The target is a bacterial DUF2783 domain-containing protein, and the starting design is a helical minibinder of 74 residues.

Target sequence: MKMAKLITTPNLPDPDGFYEELLAAHDGLSKAESDALNARLILLLANHIGDLQALRQALAAARREGPEAELKAP

Starting design: SSEDEKRLALFVEFFKQLGVDLSDEDLDAMAGMTPEEVMEYFEENGIDLDDPALETVFRQFVESFVRTLKKVKS

In silico complex, binder last:
Amino acid sequence: MKMAKLITTPNLPDPDGFYEELLAAHDGLSKAESDALNARLILLLANHIGDLQALRQALAAARREGPEAELKAP
Amino acid sequence: SSEDEKRLALFVEFFKQLGVDLSDEDLDAMAGMTPEEVMEYFEENGIDLDDPALETVFRQFVESFVRTLKKVKS
Repeated sequence: MKMAKLITTPNLPDPDGFYEELLAAHDGLSKAESDALNARLILLLANHIGDLQALRQALAAARREGPEAELKAP
Repeated sequence: SSEDEKRLALFVEFFKQLGVDLSDEDLDAMAGMTPEEVMEYFEENGIDLDDPALETVFRQFVESFVRTLKKVKS
């Protein structure tokens, strides 16, 4: 069994195909419905990854203050 | 403890994203429930669990929520 790390290089075989399907899944949804879809998707994907070290690294990489709270000048 | 209360608040926020608002009265009632009873509550209150993969991951999430809730309410 190998120690899994978050993969930080391209790893999705058909990224355009996935992004198209992801966007289509959100088509026609309200903000609340879209948030619910994303919450369910996060649980499904985390279970599939099944590696806490990789998941911790993903959470660390994803963490930020959000668009409305990000008021930084370069 | 204070950390258990913070974890409970994060669970409540996540359920809100899933479309379920849990009041303090709901939480008090759930503290006396088994995880299975809480799963039934969520199914009756708008979370569609017909997909076996979603049901599996949501059950794991609910079990964690119930453990935290019982610690806060004990």

The structures and outcomes here are all computed rather than measured, so every effect on binding is a prediction.

The binder rests its first and fourth helices against a helical stretch of the target. From helix 1, Phe14 packs against the target's Ala39 and Leu43, and Leu18 against Ala39. From helix 4, Leu54 lies on the target's Arg40, Val57 meets Leu43, Leu44 and Asn47, and Phe61 sits on Leu43. The binder's Gln60 adds a hydrogen bond to Asn47. This design is the first baseline, the best design so far, from which each variant is made and against which it is compared.

## Variant 1: M30L

The binder's Met30, in helix 2, makes no consistent contact with the target. Replacing it with leucine leaves predicted binding essentially unchanged. Leu30 is no more involved in the interface, so this exchange of similar hydrophobic residues probably goes unnoticed by the target. The baseline stays as it is.

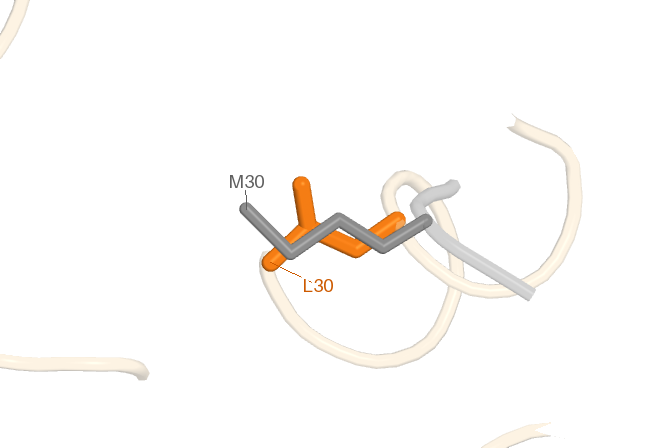
M30L is shown with the old side chain in gray and the new one in orange; target residues, blue in these close-ups, are too distant to be drawn here. Throughout, dashed lines are the polar contacts of just the one model drawn; the description keeps to bonds found in a majority of the models.

## Variant 2: F15I and L54W

F15I changes a helix 1 residue that has no steady hold on the target, while L54W enlarges the helix 4 residue lying on the target's Arg40. Predicted affinity rises sharply, and both changes enter the baseline.

Trp54 keeps the contact with Arg40 and extends across the target's Leu43 and Leu44. A broad indole ring suits such a surface, since it can lie along the arginine side chain while covering neighboring leucines. Ile15 stays out of the interface. The tryptophan is therefore the likelier source of the gain, although this variant does not separate the two.

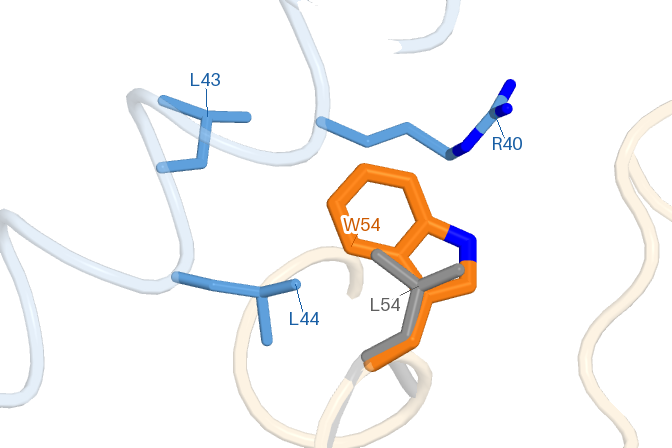
L54W is shown with the target's Arg40, Leu43 and Leu44.

## Variant 3: V57W and F61M

Both changes fall in helix 4, where Val57 packs against the target's Leu43, Leu44 and Asn47, and Phe61 against Leu43. Together they are predicted to weaken binding severely, and neither is kept.

The modeled complex is too uncertain for the new contacts to be read. Tryptophan may be too large for the space that valine fills, and methionine may be a poor substitute for the ring on Leu43, but both explanations are conjecture.

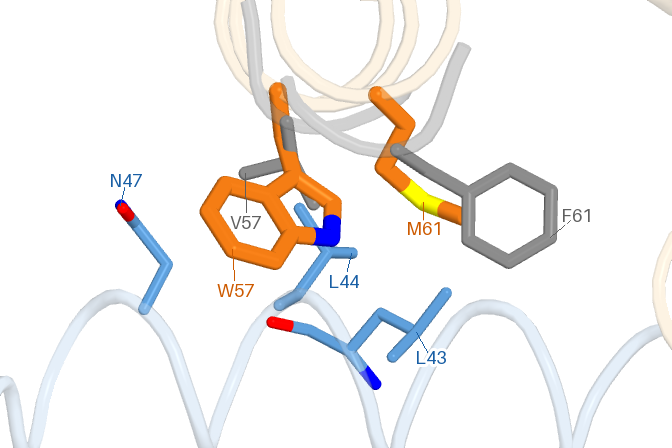
V57W and F61M are shown with the target's Leu43, Leu44 and Asn47.

## Variant 4: L18I and A53I

In the baseline, Leu18 of helix 1 rests on the target's Ala39 and Arg40, and Ala53 of helix 4 just grazes Leu44. With isoleucine at both positions, predicted affinity stays about level, and the baseline is retained.

Ile18 brushes the target's Ala36, Ala39, Arg40 and Leu43 without settling on any of them, and Ile53 gets no better purchase on Leu44 than alanine does. Light, diffuse contact at position 18 seems to serve about as well as leucine's firmer packing, unless the two changes offset each other.

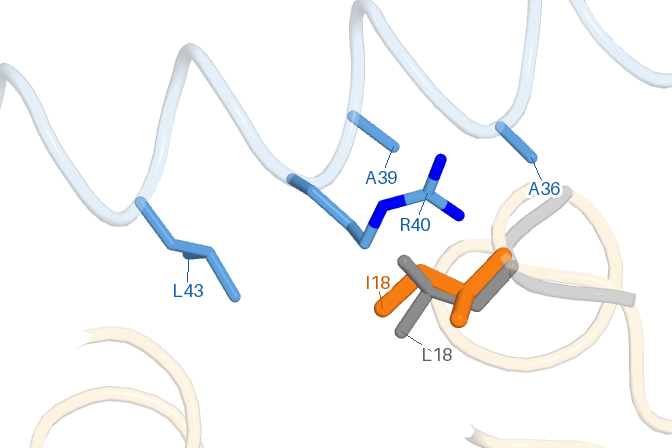
L18I is shown with the target's Ala36, Ala39, Arg40 and Leu43.

## Variant 5: E5K and D50N

These changes remove acidic side chains at Glu5, in helix 1, and Asp50, in a loop, neither of which engages the target. The pair is expected neither to help nor to hurt appreciably, and it is set aside. Lys5 and Asn50 also stay clear of the target, suggesting that charge at these positions matters little to the interface.

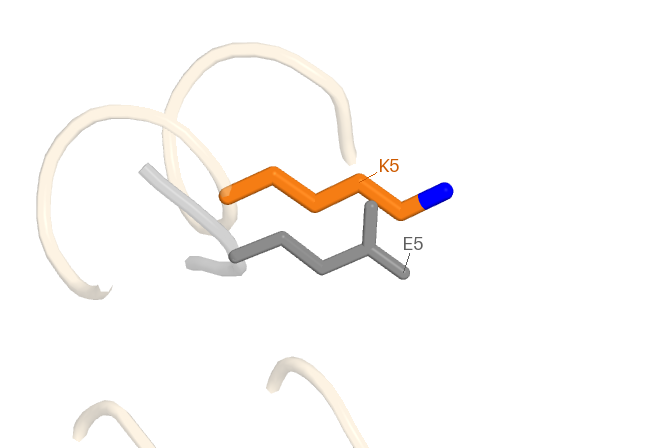
E5K is shown, with no target residue near enough to draw.

## Variant 6: F42L

The binder's Phe42 belongs to helix 3 and has no lasting contact with the target. With leucine in its place, predicted binding is much the same, so the baseline stands. Leu42 forms no target contact either, and the smaller hydrophobic side chain apparently does not disturb the binding face.

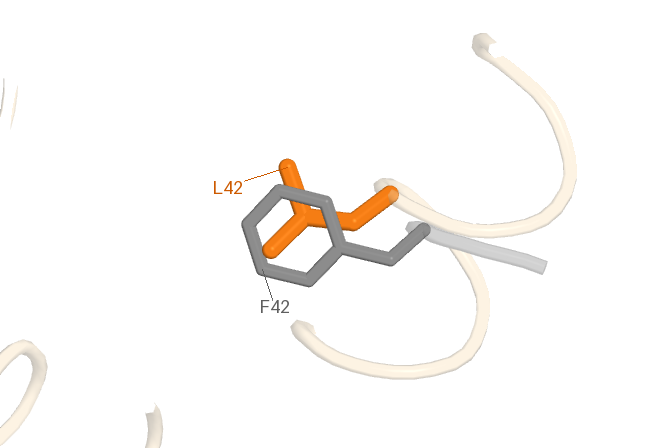
F42L is shown, with no target residue within drawing range.

## Variant 7: Q60N

Gln60, in helix 4, hydrogen-bonds to the target's Asn47, and Q60N shortens it by a methylene while keeping the amide. Predicted affinity hardly moves, and glutamine stays in the baseline.

Asn60 loses the hydrogen bond and has no other regular contact with the target. The bond thus appears to be worth little, as is common when polar groups can pair with water almost as well as with each other.

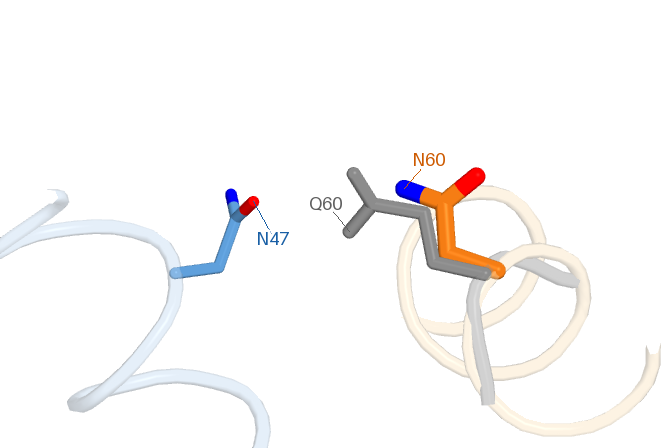
Q60N is shown with the target's Asn47.

## Variant 8: Q17I

Gln17, in helix 1, makes only glancing contact with the target's Ala32, Asp35, Ala36 and Ala39. Changing it to isoleucine is predicted to strengthen binding, and this variant becomes the baseline.

Ile17 packs against Asp35, while the binder's Leu18 loses its contact with Arg40. An aspartate may seem an odd partner for isoleucine, but its methylene and the adjoining helix offer some surface to rest on. A compact, less flexible side chain probably settles there more readily than glutamine. As the only change, Q17I accounts for the gain.

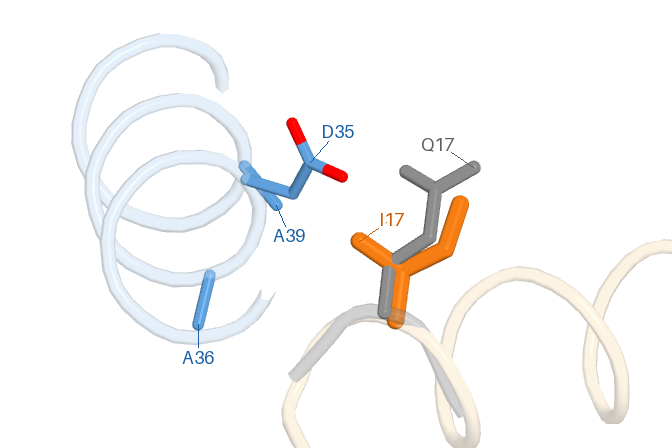
Q17I is shown with the target's Asp35, Ala36 and Ala39.

## Variant 9: L10A and F14Y

In helix 1, L10A trims a residue with no stable target contact, and F14Y adds a hydroxyl to the ring that packs on the target's Ala39 and Leu43. Predicted binding is improved, and both changes are carried forward.

Tyr14 preserves the ring packing and forms a hydrogen bond to the backbone of Ala39. The binder's Leu18 also regains Arg40, while Ala10 remains outside the interface. A hydrogen bond presented by a rigid, already packed ring is a plausible reason for the gain, though a contribution from L10A cannot be excluded.

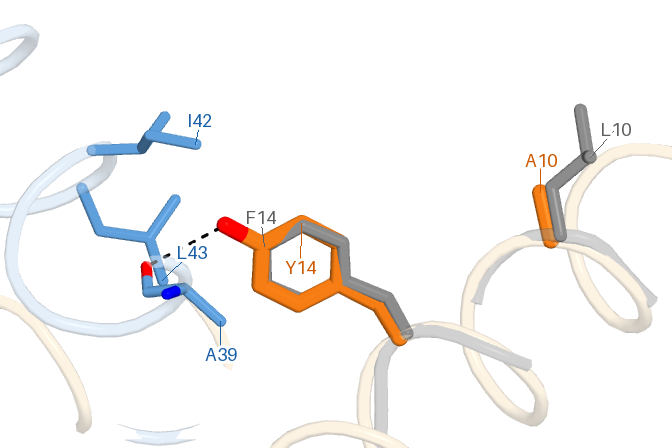
F14Y and L10A are shown with the target's Ala39, Ile42 and Leu43.

## Variant 10: Y14M and W54F

Y14M replaces the tyrosine that packs on the target's Ala39 and Leu43 and bonds to the Ala39 backbone. W54F shrinks the ring spanning Arg40, Leu43 and Leu44. Predicted affinity falls steeply, and the baseline keeps both of its residues.

Met14 cannot make the tyrosine's hydrogen bond and only skims Ala39 and Leu43, and the binder's Leu18 slips off Arg40. Phe54 still reaches the same residues as tryptophan. The visible damage is on the helix 1 side, but the smaller ring at 54 may share the blame.

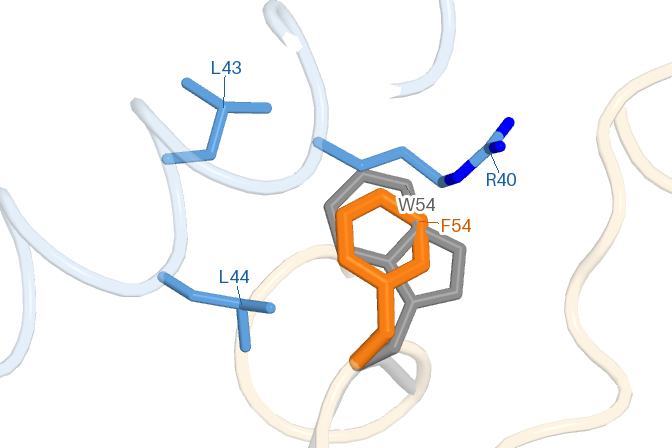
W54F is shown with the target's Arg40, Leu43 and Leu44.

## Variant 11: A53L and V57L

Leucine goes into two helix 4 positions: Ala53, which lightly touches the target's Leu44, and Val57, which sits against Leu43, Leu44 and Asn47. The combination is expected to hurt binding substantially and is dropped.

Leu53 now packs on Leu44, but Leu57 holds only Leu44 and Asn47, having lost Leu43. Since isoleucine at 53 is tolerated in variant 4, suspicion falls more on position 57. Both larger replacements for Val57 occur in variants with much poorer predicted binding, which suggests a tight space, although neither is tested alone.

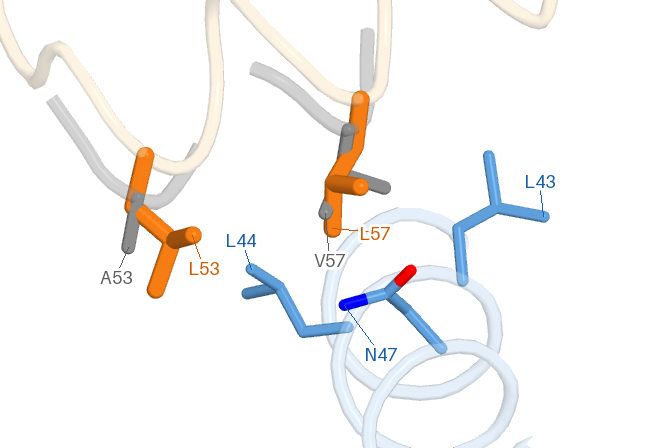
V57L and A53L are shown with the target's Leu43, Leu44 and Asn47.

## Variant 12: Y14S and L18Y

This variant moves the tyrosine along helix 1. Serine replaces Tyr14, with its hydrogen bond to the target's Ala39 and packing on Ala39 and Leu43, and tyrosine replaces Leu18, which lies on Ala39 and Arg40. Predicted binding is greatly reduced, so the baseline is unaltered.

Ser14 has a hydroxyl but no longer engages the target, presumably because it is too short. Tyr18 packs against Ala36, Ala39 and Arg40, and the binder's Val57 loses Leu44. A ring at 18 apparently cannot stand in for one at 14, and it may itself shift how the binder sits.

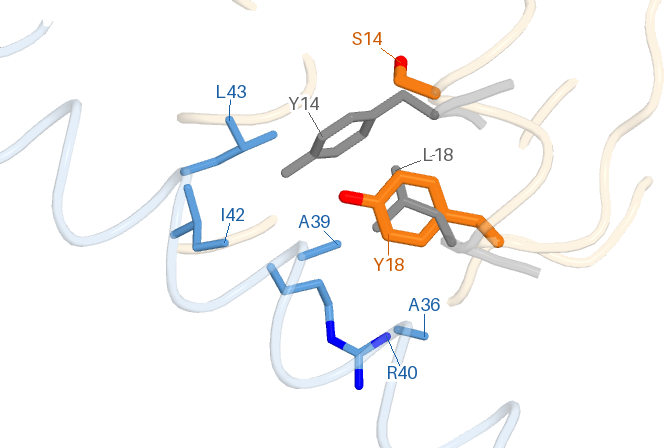
L18Y and Y14S are shown with the target's Ala36, Ala39, Arg40, Ile42 and Leu43.

## Variant 13: L18M and F61V

Methionine replaces Leu18, the helix 1 residue on the target's Ala39 and Arg40, and valine replaces Phe61, the helix 4 residue on Leu43. Predicted affinity falls, and the changes are not adopted.

Met18 retains Arg40 but gives up Ala39, and Val61 scarcely reaches Leu43. Each change thins the packing on the target's nonpolar surface, so either or both could be responsible.

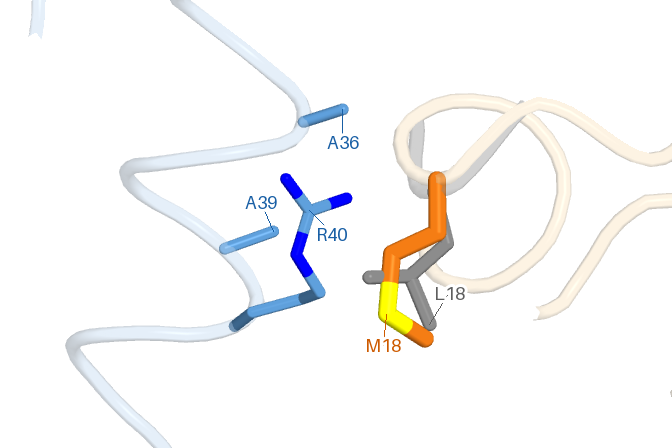
L18M is shown with the target's Ala36, Ala39 and Arg40.

## Variant 14: Y14Q and F61A

Tyr14 and Phe61 both lay rings against the target's Leu43, and Tyr14 also packs on and hydrogen-bonds to Ala39. Exchanging them for glutamine and alanine is predicted to weaken binding a great deal, and the baseline stays in place.

Gln14 just brushes Ala39, with no hydrogen bond despite its amide, and Ala61 loses touch with the target. The binder's Leu18 also comes away from Ala39 and Arg40. Removing both rings probably leaves Leu43 poorly covered and loosens the seating of helix 1.

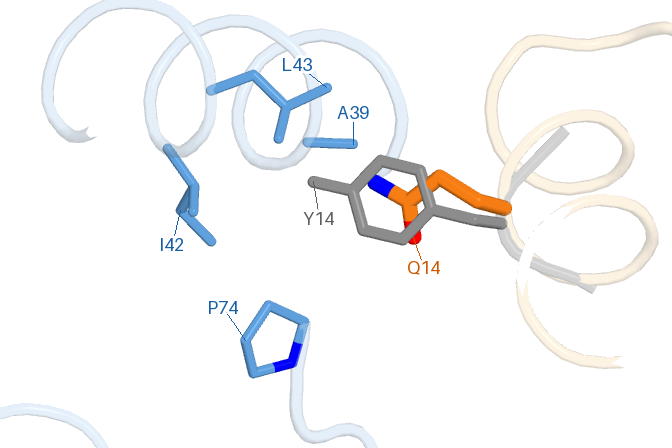
Y14Q is shown with the target's Ala39, Ile42, Leu43 and Pro74.

## Variant 15: W54F and S64G

Trp54, lying across the target's Arg40, Leu43 and Leu44, again becomes phenylalanine. It is now paired with glycine in place of Ser64, a helix 4 residue that does not engage the target. The result is a large drop in predicted affinity, and neither change is kept.

Phe54 packs on the same residues, and the backbone of the binder's Asp48 even gains a hydrogen bond to Arg40, so the contacts alone do not explain the loss. Phenylalanine may bury less surface than tryptophan, which would also fit variant 10. Glycine could separately destabilize helix 4.

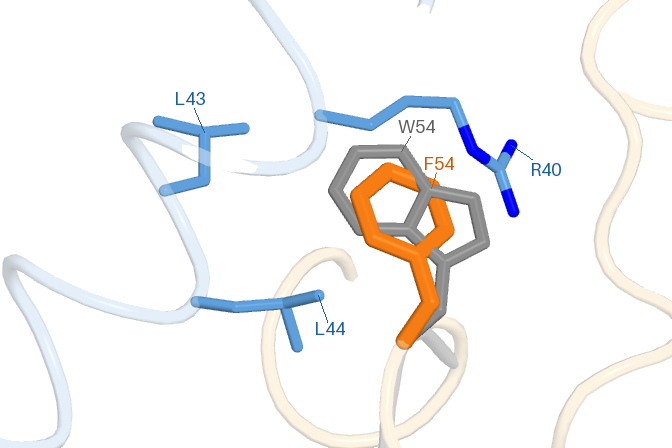
W54F is shown beside the target's Arg40, Leu43 and Leu44.

## Variant 16: W54I and S74Q

W54I puts a branched aliphatic side chain in place of the indole covering the target's Arg40, Leu43 and Leu44. S74Q changes the binder's C-terminal residue, which has no settled target contact. Predicted binding is strongly reduced, and the baseline is kept.

Ile54 holds on to Leu44 alone, and Gln74 stays out of the interface. Lost coverage of Arg40 and Leu43 is the likely cause, in keeping with the poorer predictions for leucine and phenylalanine at this position.

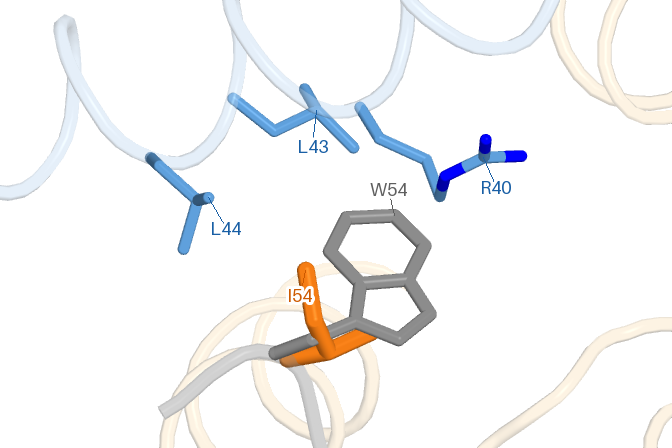
W54I is shown with the target's Arg40, Leu43 and Leu44.

## The final design and what the target favors

The best design overall is variant 9, which carries L10A, F14Y, F15I, Q17I and L54W. Its predicted binding is far better than that of the starting design, and its interface is modeled with confidence.

Final design: SSEDEKRLAAFVEYIKILGVDLSDEDLDAMAGMTPEEVMEYFEENGIDLDDPAWETVFRQFVESFVRTLKKVKS

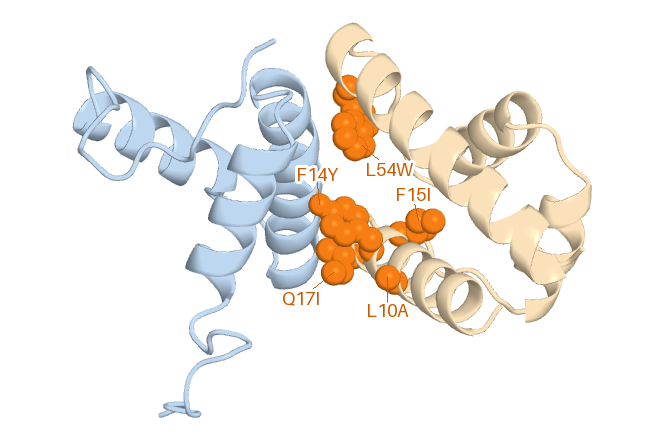
The whole final complex is shown with the target in pale blue, the binder in pale orange, and the side chains that differ from the start as orange spheres.

The predictions favor a binder that closely covers the target's Ala39, Arg40, Leu43 and Leu44. On helix 4, they favor a broad tryptophan at 54 spanning Arg40 and both leucines, a compact valine at 57 against Leu43, Leu44 and Asn47, and a phenylalanine at 61 on Leu43. On helix 1, they favor a tyrosine at 14, which combines ring packing with a hydrogen bond to the Ala39 backbone, an isoleucine at 17 against Asp35, and a medium-sized aliphatic residue such as leucine at 18 on Ala39 and Arg40.

They argue against smaller side chains at 54, larger ones at 57, and giving up the rings at 14 and 61, with the caution that all of this evidence comes from paired changes. The hydrogen bond from binder position 60 to Asn47 appears dispensable, and the substitutions tried at positions 5, 30, 42 and 50, outside the interface, offer no predicted benefit.